# Mutating a minibinder against a CopG domain protein

The target was the ribbon-helix-helix protein CopG domain-containing protein from Cyanobacteriota.

Target sequence: MNTITIAISDERLHKLQKVAADLNVSIEDLLLISLDNLLAQREVSPPNISKNAELDPEIVDKFYALAKQWENEVAGMSSTAQMSQHPYYQEIISMGTKIVPLLLSELKKNPLYWLAALSAITGENPIKPEQRGRVKQMASAWIEWGRNQGYAIE

Starting binder sequence: SMGMRILRALAEKFNRKTEQALEEIEKYDRGEASEADVAERVYEFLDALIEYYEFRSALRRAN

Backbone model:
């Protein structure tokens, strides 16, 4: 990957800051959205460079195998905190950021299952205080976070 | 409306300058353009972006 450094005058930067503020986005997001829109226009089915597109099939298989085993082991538990402490769940967490797209995809099916894993792996907390305890709102907060990070989530 | 025609023209210019910047980056990657060539196209892209969104914002305030 080649890097190009481009100096921007104070006048241009100020104008960019104002545009970005008016749109309530960062300057970086403003530029990336602009470039992504053009790339989409050039292709019938543009590949946003989705973080999902680089998933190793072996990682996918391992995740679903662990998730199935975990689900079987915790089927009788009444606490999501207790369920997330199971060794198979911890093994899923140890797989790291490469499974975040899988977790976000599965969150739609099982909104309570994967919140703890997402938090543990990413270190993020997109859930607002008023959303806590509202299962669908908590899942939606994570899905919105994932889309903002560039994940394709169906 | 005249405002919407101007906005459309600015959007078309913005898209054209964006395409020119991406094309220049591709040329640079092939060794067919300099960093200065890329910088010039990027400046044109930034200026068109600013012009488009400044006009869009002004048009929204007027309506």
């Amino acid at each position: 990957m080649n890097t190009i450094t481009i100096a921007i005058s104070d006048e241009r930067l100020h104008k960019l800051q104002k545009v970005a503020a008016d749109l309530n986005v960062s300057i970086e997001d403003l530029l990336l959205i602009s470039l992504d829109n053009l790339l989409a226009q050039r292709e019938v089915s543009p590949p946003n460079i989705s973080k999902n597109a680089e998933l190793d099939p072996e990682i996918v298989d391992k995740f679903y195998a662990l998730a199935k085993q975990w689900e079987n082991e915790v089927a009788g538990m009444s606490s999501t905190a207790q369920m997330s402490q199971h060794p198979y769940y911890q093994e899923i967490i140890s797989m790291g950021t490469k499974i975040v797209p899988l977790l976000l995809s599965e969150l739609k099916k099982n909104p309570l299952y994967w919140l703890a894993a997402l938090s543990a792996i990413t270190g993020e907390n997109p859930i607002k205080p008023e959303q806590r305890g509202r299962v669908k709102q908590m899942a939606s907060a994570w899905i919105e976070w994932g889309r903002n990070q560039g994940y394709a989530i169906e | 409306s005249m405002g919407m025609r101007i906005l459309r023209a600015l959007a078309e210019k913005f898209n054209r300058k964006t395409e020119q910047a991406l094309e220049e980056i591709e040329k640079y990657d092939r060794g067919e353009a300099s960093e200065a060539d890329v910088a010039e196209r990027v400046y044109e892209f930034l200026d068109a972006l600013i012009e488009y969104y400044e006009f869009r914002s002004a048009l929204r305030r007027a309506n």

None of these binders was made or assayed, and every structure and binding effect described is a prediction.

Trial 1. With M2L and F14L, both in the binder's first helix, predicted binding was stronger. M2 had made no steady contact, whereas L2 packed against target E71 and Y113. F14 had rested on target S34, which the smaller L14 only grazed. The new nonpolar contact at position 2 was the likelier source of the gain, though neither mutation was tested alone. This design became the current lead.

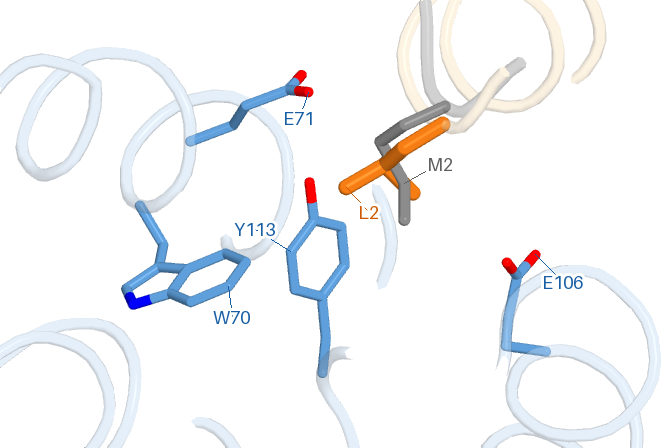
M2L near target W70, E71 and Y113, with the old binder laid onto the new pose; the old side chain is gray, the new one orange and the target's residues blue. The close-ups each come from a single predicted structure, whose polar contacts are dashed; a bond that most other predictions lack is treated as absent in the text.

Trial 2. N15L and R16Y, neighbors in the first helix, were predicted to diminish binding. L15 still lay against target L38 but could not form the hydrogen bond that N15 had made to target Q41. R16 had packed on target P57 and formed a salt bridge with D61, and the uncharged tyrosine kept neither contact. Binder L2 also moved off its new partners onto target Y64. The lost polar pairings probably contributed, and the current lead was kept.

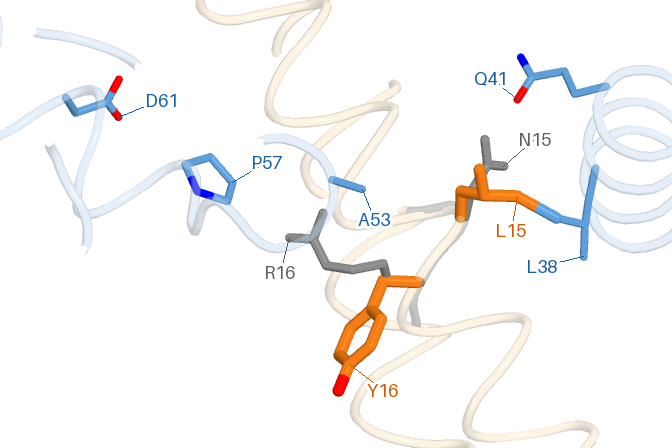
N15L and R16Y with target L38, Q41, P57 and D61.

Trial 3. The pair N15F and S57G was predicted to be tolerated, with no clear gain or loss. F15 gave up the hydrogen bond to target Q41 but spread its ring over L38, Q41 and R42, so broader packing may have compensated. In the second helix, S57 had only brushed target D22, and glycine made no steady contact. Neither mutation was carried forward.

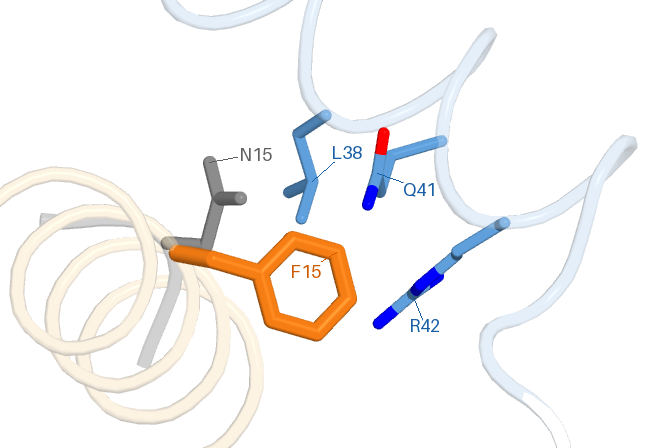
N15F with target L38, Q41 and R42.

Trial 4. D47Y with S57H, both in the second helix, gave a far poorer predicted binder. D47 had formed a salt bridge with target R12, while S57 had been marginal to the interface. The mutant could not be placed reliably, so its contacts were unknown. Replacing the arginine's acidic partner with a bulky, neutral ring was a plausible cause, and the design was dropped.

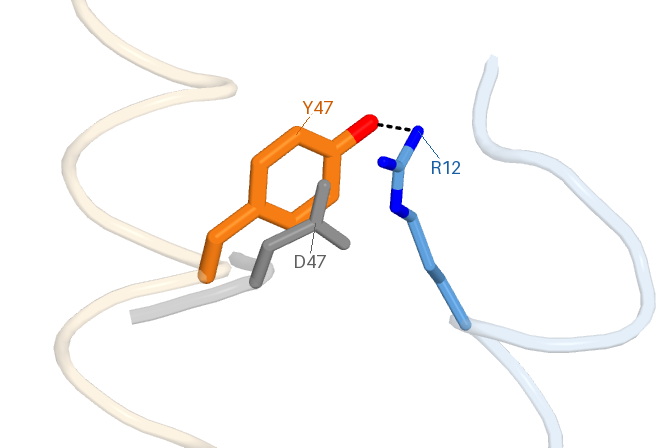
D47Y with target R12.

Trial 5. R5E and Y43L were predicted to destabilize the complex. In the first helix, R5 had packed on target E106 and K109, forming a salt bridge with the glutamate despite the lysine's nearby positive charge. E5 engaged neither. In the second helix, L43 preserved the tyrosine's packing on target I6 and R12 but had no hydroxyl to bond with the backbone of A7. The pose shifted, and binder L2 and I6 lost their contacts. The current lead stood.

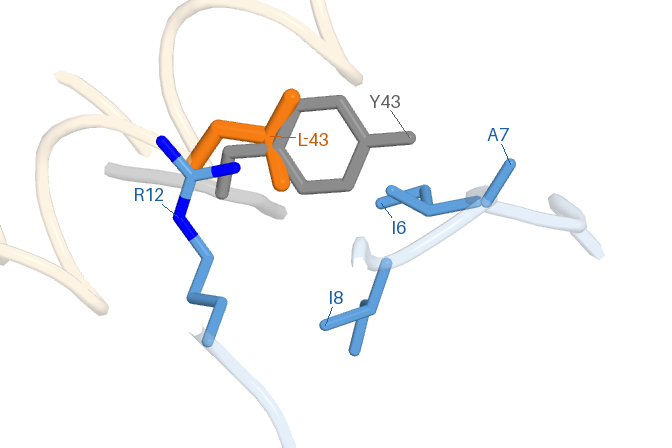
Y43L with target I6, A7, I8 and R12.

Trial 6. Combining Y43N and F45M in the second helix made predicted binding weaker. N43 retained the hydrogen bond to the backbone of target A7 and added one to R12, but no longer covered I6. F45 had packed on target L31 and S34, whereas methionine scarcely reached L31. Extra hydrogen bonding apparently did not make up for removing both aromatic rings, and the pair was discarded.

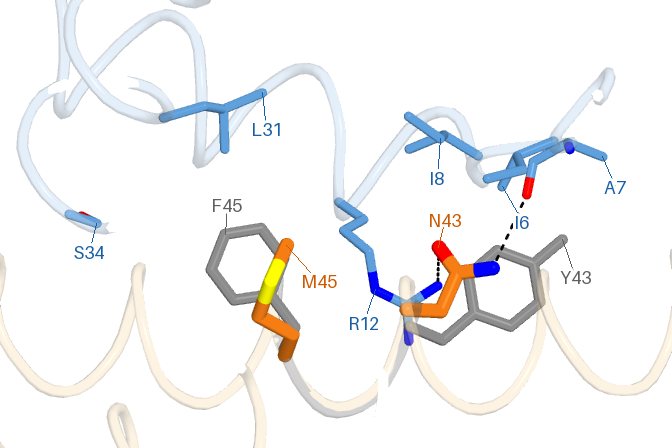
Y43N and F45M with target I6, A7, R12, L31 and S34.

Trial 7. L14Y and R16D were together predicted to be damaging. Y14 packed on target S34 and hydrogen bonded to it, where leucine had hardly made contact. D16, however, lost the arginine's hold on target P57 and D61, and an acid would be expected to repel that aspartate. The pose shifted, with binder L2 and R5 losing packing. Any benefit from the tyrosine seemed outweighed, so the current lead remained.

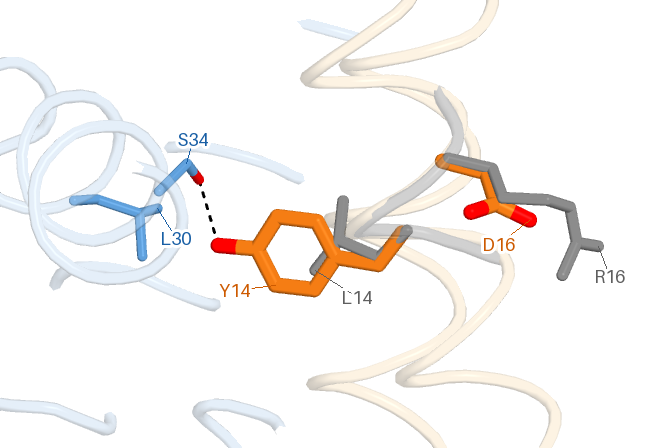
L14Y and R16D, with target L30 and S34 drawn and the old binder laid onto the new pose.

Trial 8. Predicted binding was weaker with R5E and E19D in the first helix. E19 had only skimmed target L38, while R5 had supplied the salt bridge to target E106. No dependable pose emerged to show the new contacts. Since R5E had also featured in trial 5, the charge reversal was the main suspect. Neither mutation was kept.

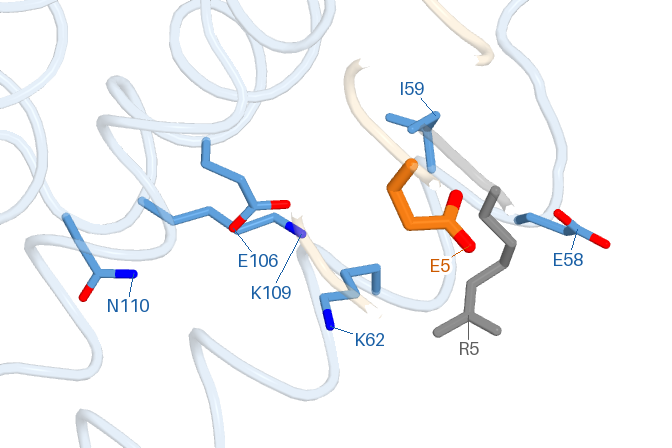
R5E with target E106, K109 and N110.

Trial 9. L49Y and I50Y were predicted to destabilize the complex severely. In the second helix, L49 had packed on target L30, and I50 on K15 and L16. The mutant's placement was too uncertain to interpret, but adjacent tyrosines may have been too large or too polar for a surface that had accommodated aliphatic side chains. The current lead was unchanged.

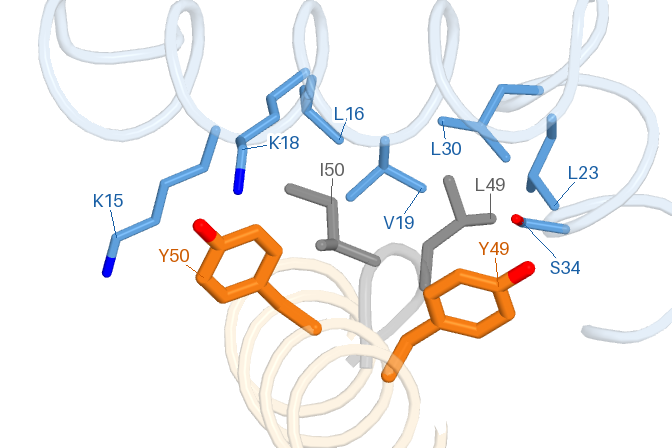
L49Y and I50Y with target K15, L16, V19 and L30.

Trial 10. A9H and E19A, in the first helix, were predicted to boost binding. A9 had touched only target Y64. Histidine, which offers both a flat ring and polar nitrogens, packed on V60, D61 and Y64 and hydrogen bonded to D61. A19 settled against target L38, a hydrophobic residue that the glutamate had barely reached, and binder L2 added contact with target W70. Either mutation could have helped, and both entered the current lead.

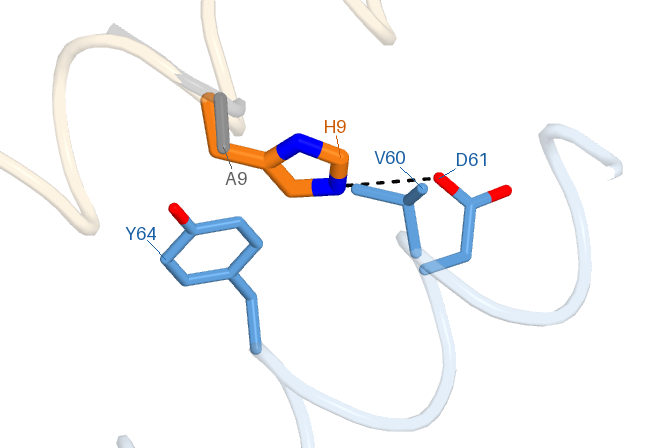
A9H with target V60, D61 and Y64.

Trial 11. The design carrying I25M and L46F was a poorer predicted binder. Position 25, in the first helix, had no steady target contact with either side chain. In the second helix, F46 kept the leucine's packing on target I8 and L16 and also reached L31. The contacts did not explain the decline, and the mutations were set aside.

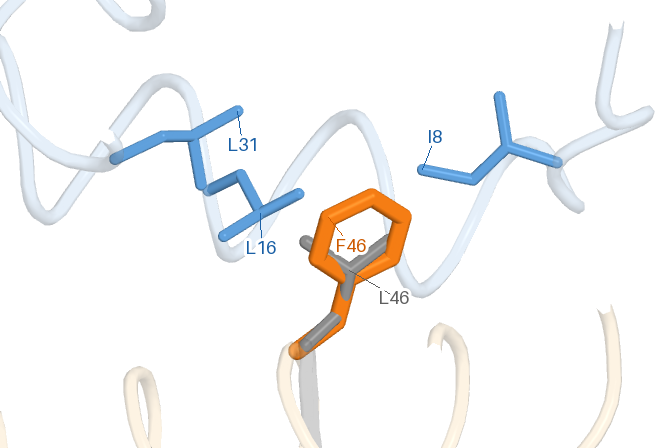
L46F with target I8, L16 and L31.

Trial 12. L2M, H9A and E26A, all in the first helix, were predicted to diminish binding. The first two restored starting residues. M2 lost the leucine's packing on target W70, E71 and Y113, and A9 lost the histidine's contacts with V60, D61 and Y64. Position 26 had no steady contact before or after. This supported the value of L2 and H9 without separating their contributions, and both stayed in the current lead.

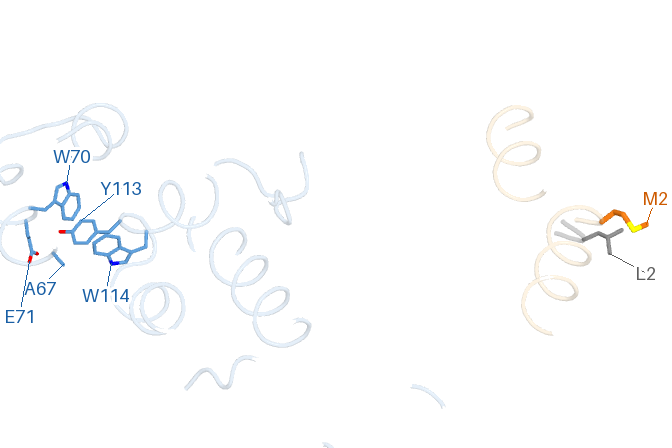
L2M with target W70, E71, Y113 and W114.

Trial 13. With L46M and L49E in the second helix, predicted binding was weaker. M46 extended from target I8 and L16 to R12 and L31 as well. E49 kept contact with target L30, added L31 and hydrogen bonded to S34. The wider contacts did not account for the loss, although placing a carboxylate against leucines may have cost it favorable contact with water. The pair was not retained.

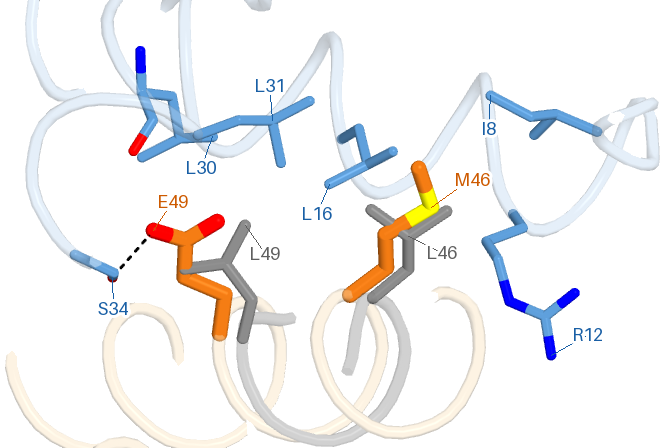
L46M and L49E with target I8, R12, L16, L30, L31 and S34.

Trial 14. A19M and Y53W were predicted to be damaging. M19 packed on target L38 just as alanine had, and W53, in the second helix, covered the same target V19, L23 and L30 as tyrosine. Nearby, binder N15 gained contact with target L38 while binder T18 left target S34. The larger side chains found no new partners, but the contacts gave no clear reason for the decline. The current lead held.

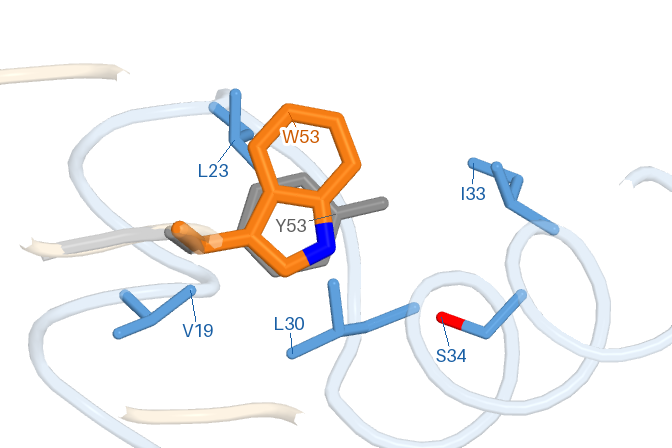
Y53W with target V19, L23 and L30.

Trial 15. N15T, R16W and Y28E together yielded a poorer predicted binder. Each removed a first-helix interaction. T15 lost the hydrogen bond to target Q41, W16 lost the packing on P57 and the salt bridge to D61, and E28 lost the tyrosine's packing on I4. Binder K13 formed its own salt bridge with target D61, apparently without offsetting these losses. All three mutations were dropped.

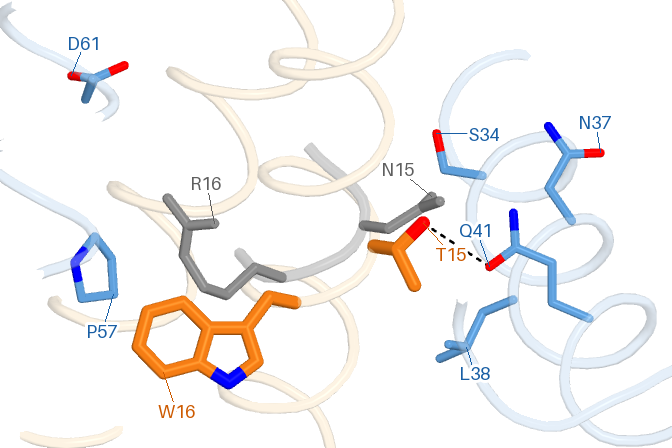
N15T and R16W with target L38, Q41, P57 and D61.

Trial 16. Predicted binding was much weaker with V42A and F45S in the second helix. A42 barely reached target I6, on which valine had packed, and S45 lost the phenylalanine's contacts with target L31 and S34. Binder L46 also came away from target L16. Shrinking both side chains probably left the hydrophobic center of the interface underfilled, and the current lead was retained.

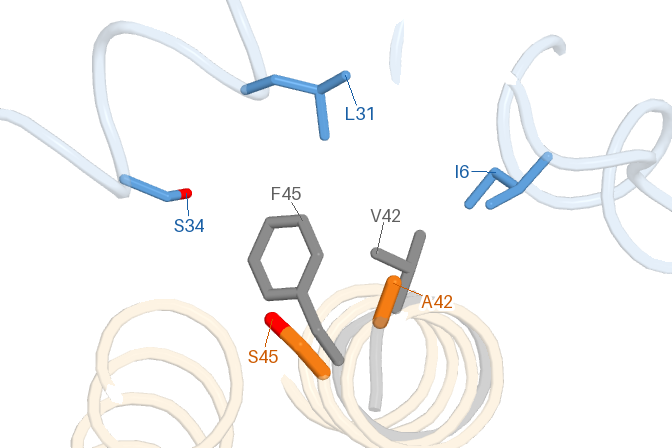
V42A and F45S with target I6, L31 and S34.

Trial 17. A19E and E40R left predicted binding about the same. E19 exchanged the alanine's packing on target L38 for packing and a salt bridge with target R42, perhaps an even trade. Position 40, in the second helix, made no steady contact with either charge. The result hinted that A9H had mattered more than E19A in trial 10. Neither mutation was adopted.

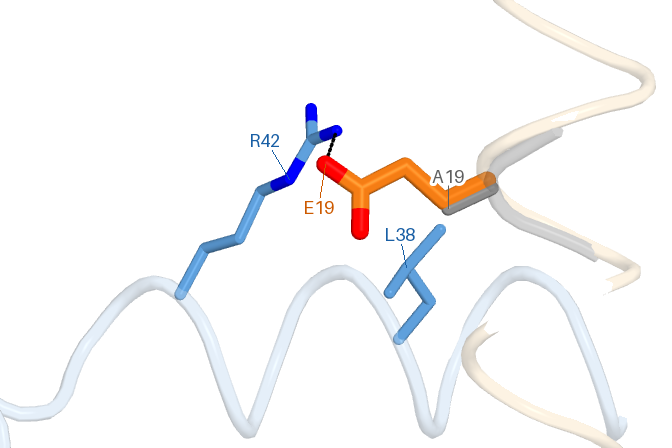
A19E with target L38 and R42.

Trial 18. R8E, E26A and L49I were predicted to be advantageous. R8, in the first helix, had sat near the like charge of target K109. Glutamate presumably relieved that repulsion, though it made no steady contact itself. Position 26 again stayed clear of the target. In the second helix, I49 packed on target L31 as well as L30, and binder L46 gained contact with target R12. Charge relief and added packing were both plausible contributors, and all three mutations were kept.

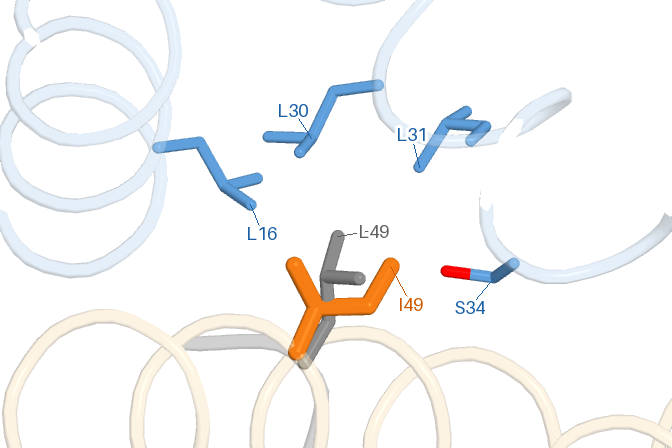
L49I with target L16, L30, L31 and S34.

The design from trial 18 was the best overall. It carried M2L, R8E, A9H, F14L, E19A, E26A and L49I, and was a far better predicted binder than the starting design, with a confidently modelled interface.

Final binder sequence: SLGMRILEHLAEKLNRKTAQALEEIAKYDRGEASEADVAERVYEFLDAIIEYYEFRSALRRAN

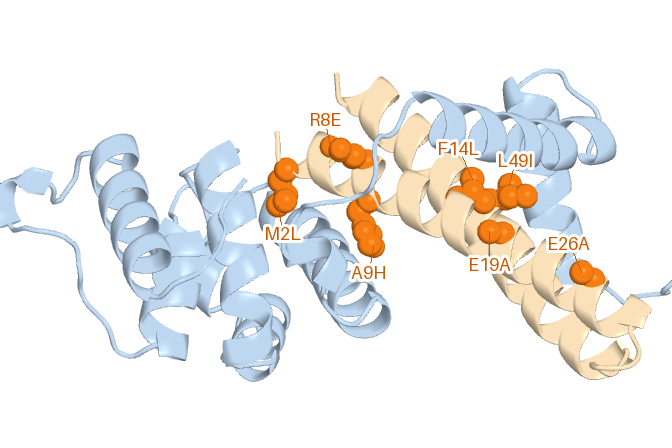
The final complex, with the target pale blue, the binder pale orange and the side chains that differ from the start as orange spheres.

Because mutations were always combined, the preferences at individual positions were inferences. In the binder's second helix, the predictions favored a well-filled hydrophobic face: V42 on target I6, F45 on L31, L46 on I8 and L16, I49 on L30 and L31, I50 on K15 and L16, and Y53 on V19, L23 and L30. Alongside it, they favored Y43, which both covered target I6 and bonded to the backbone of A7, and an acid at position 47 to pair with target R12.

In the first helix, the predictions favored leucine at position 2 against target W70, E71 and Y113, histidine at 9 against V60, D61 and Y64, and arginines at 5 and 16 to pair with target E106 and D61. Binder positions 15 and 19, near target L38, appeared more flexible. The predictions argued against breaking the salt bridges at binder positions 5, 16 and 47, shrinking 42 and 45, adding aromatic bulk at 46, 49, 50 or 53, placing an acid at 49, and possibly keeping a positive charge at 8, close to target K109.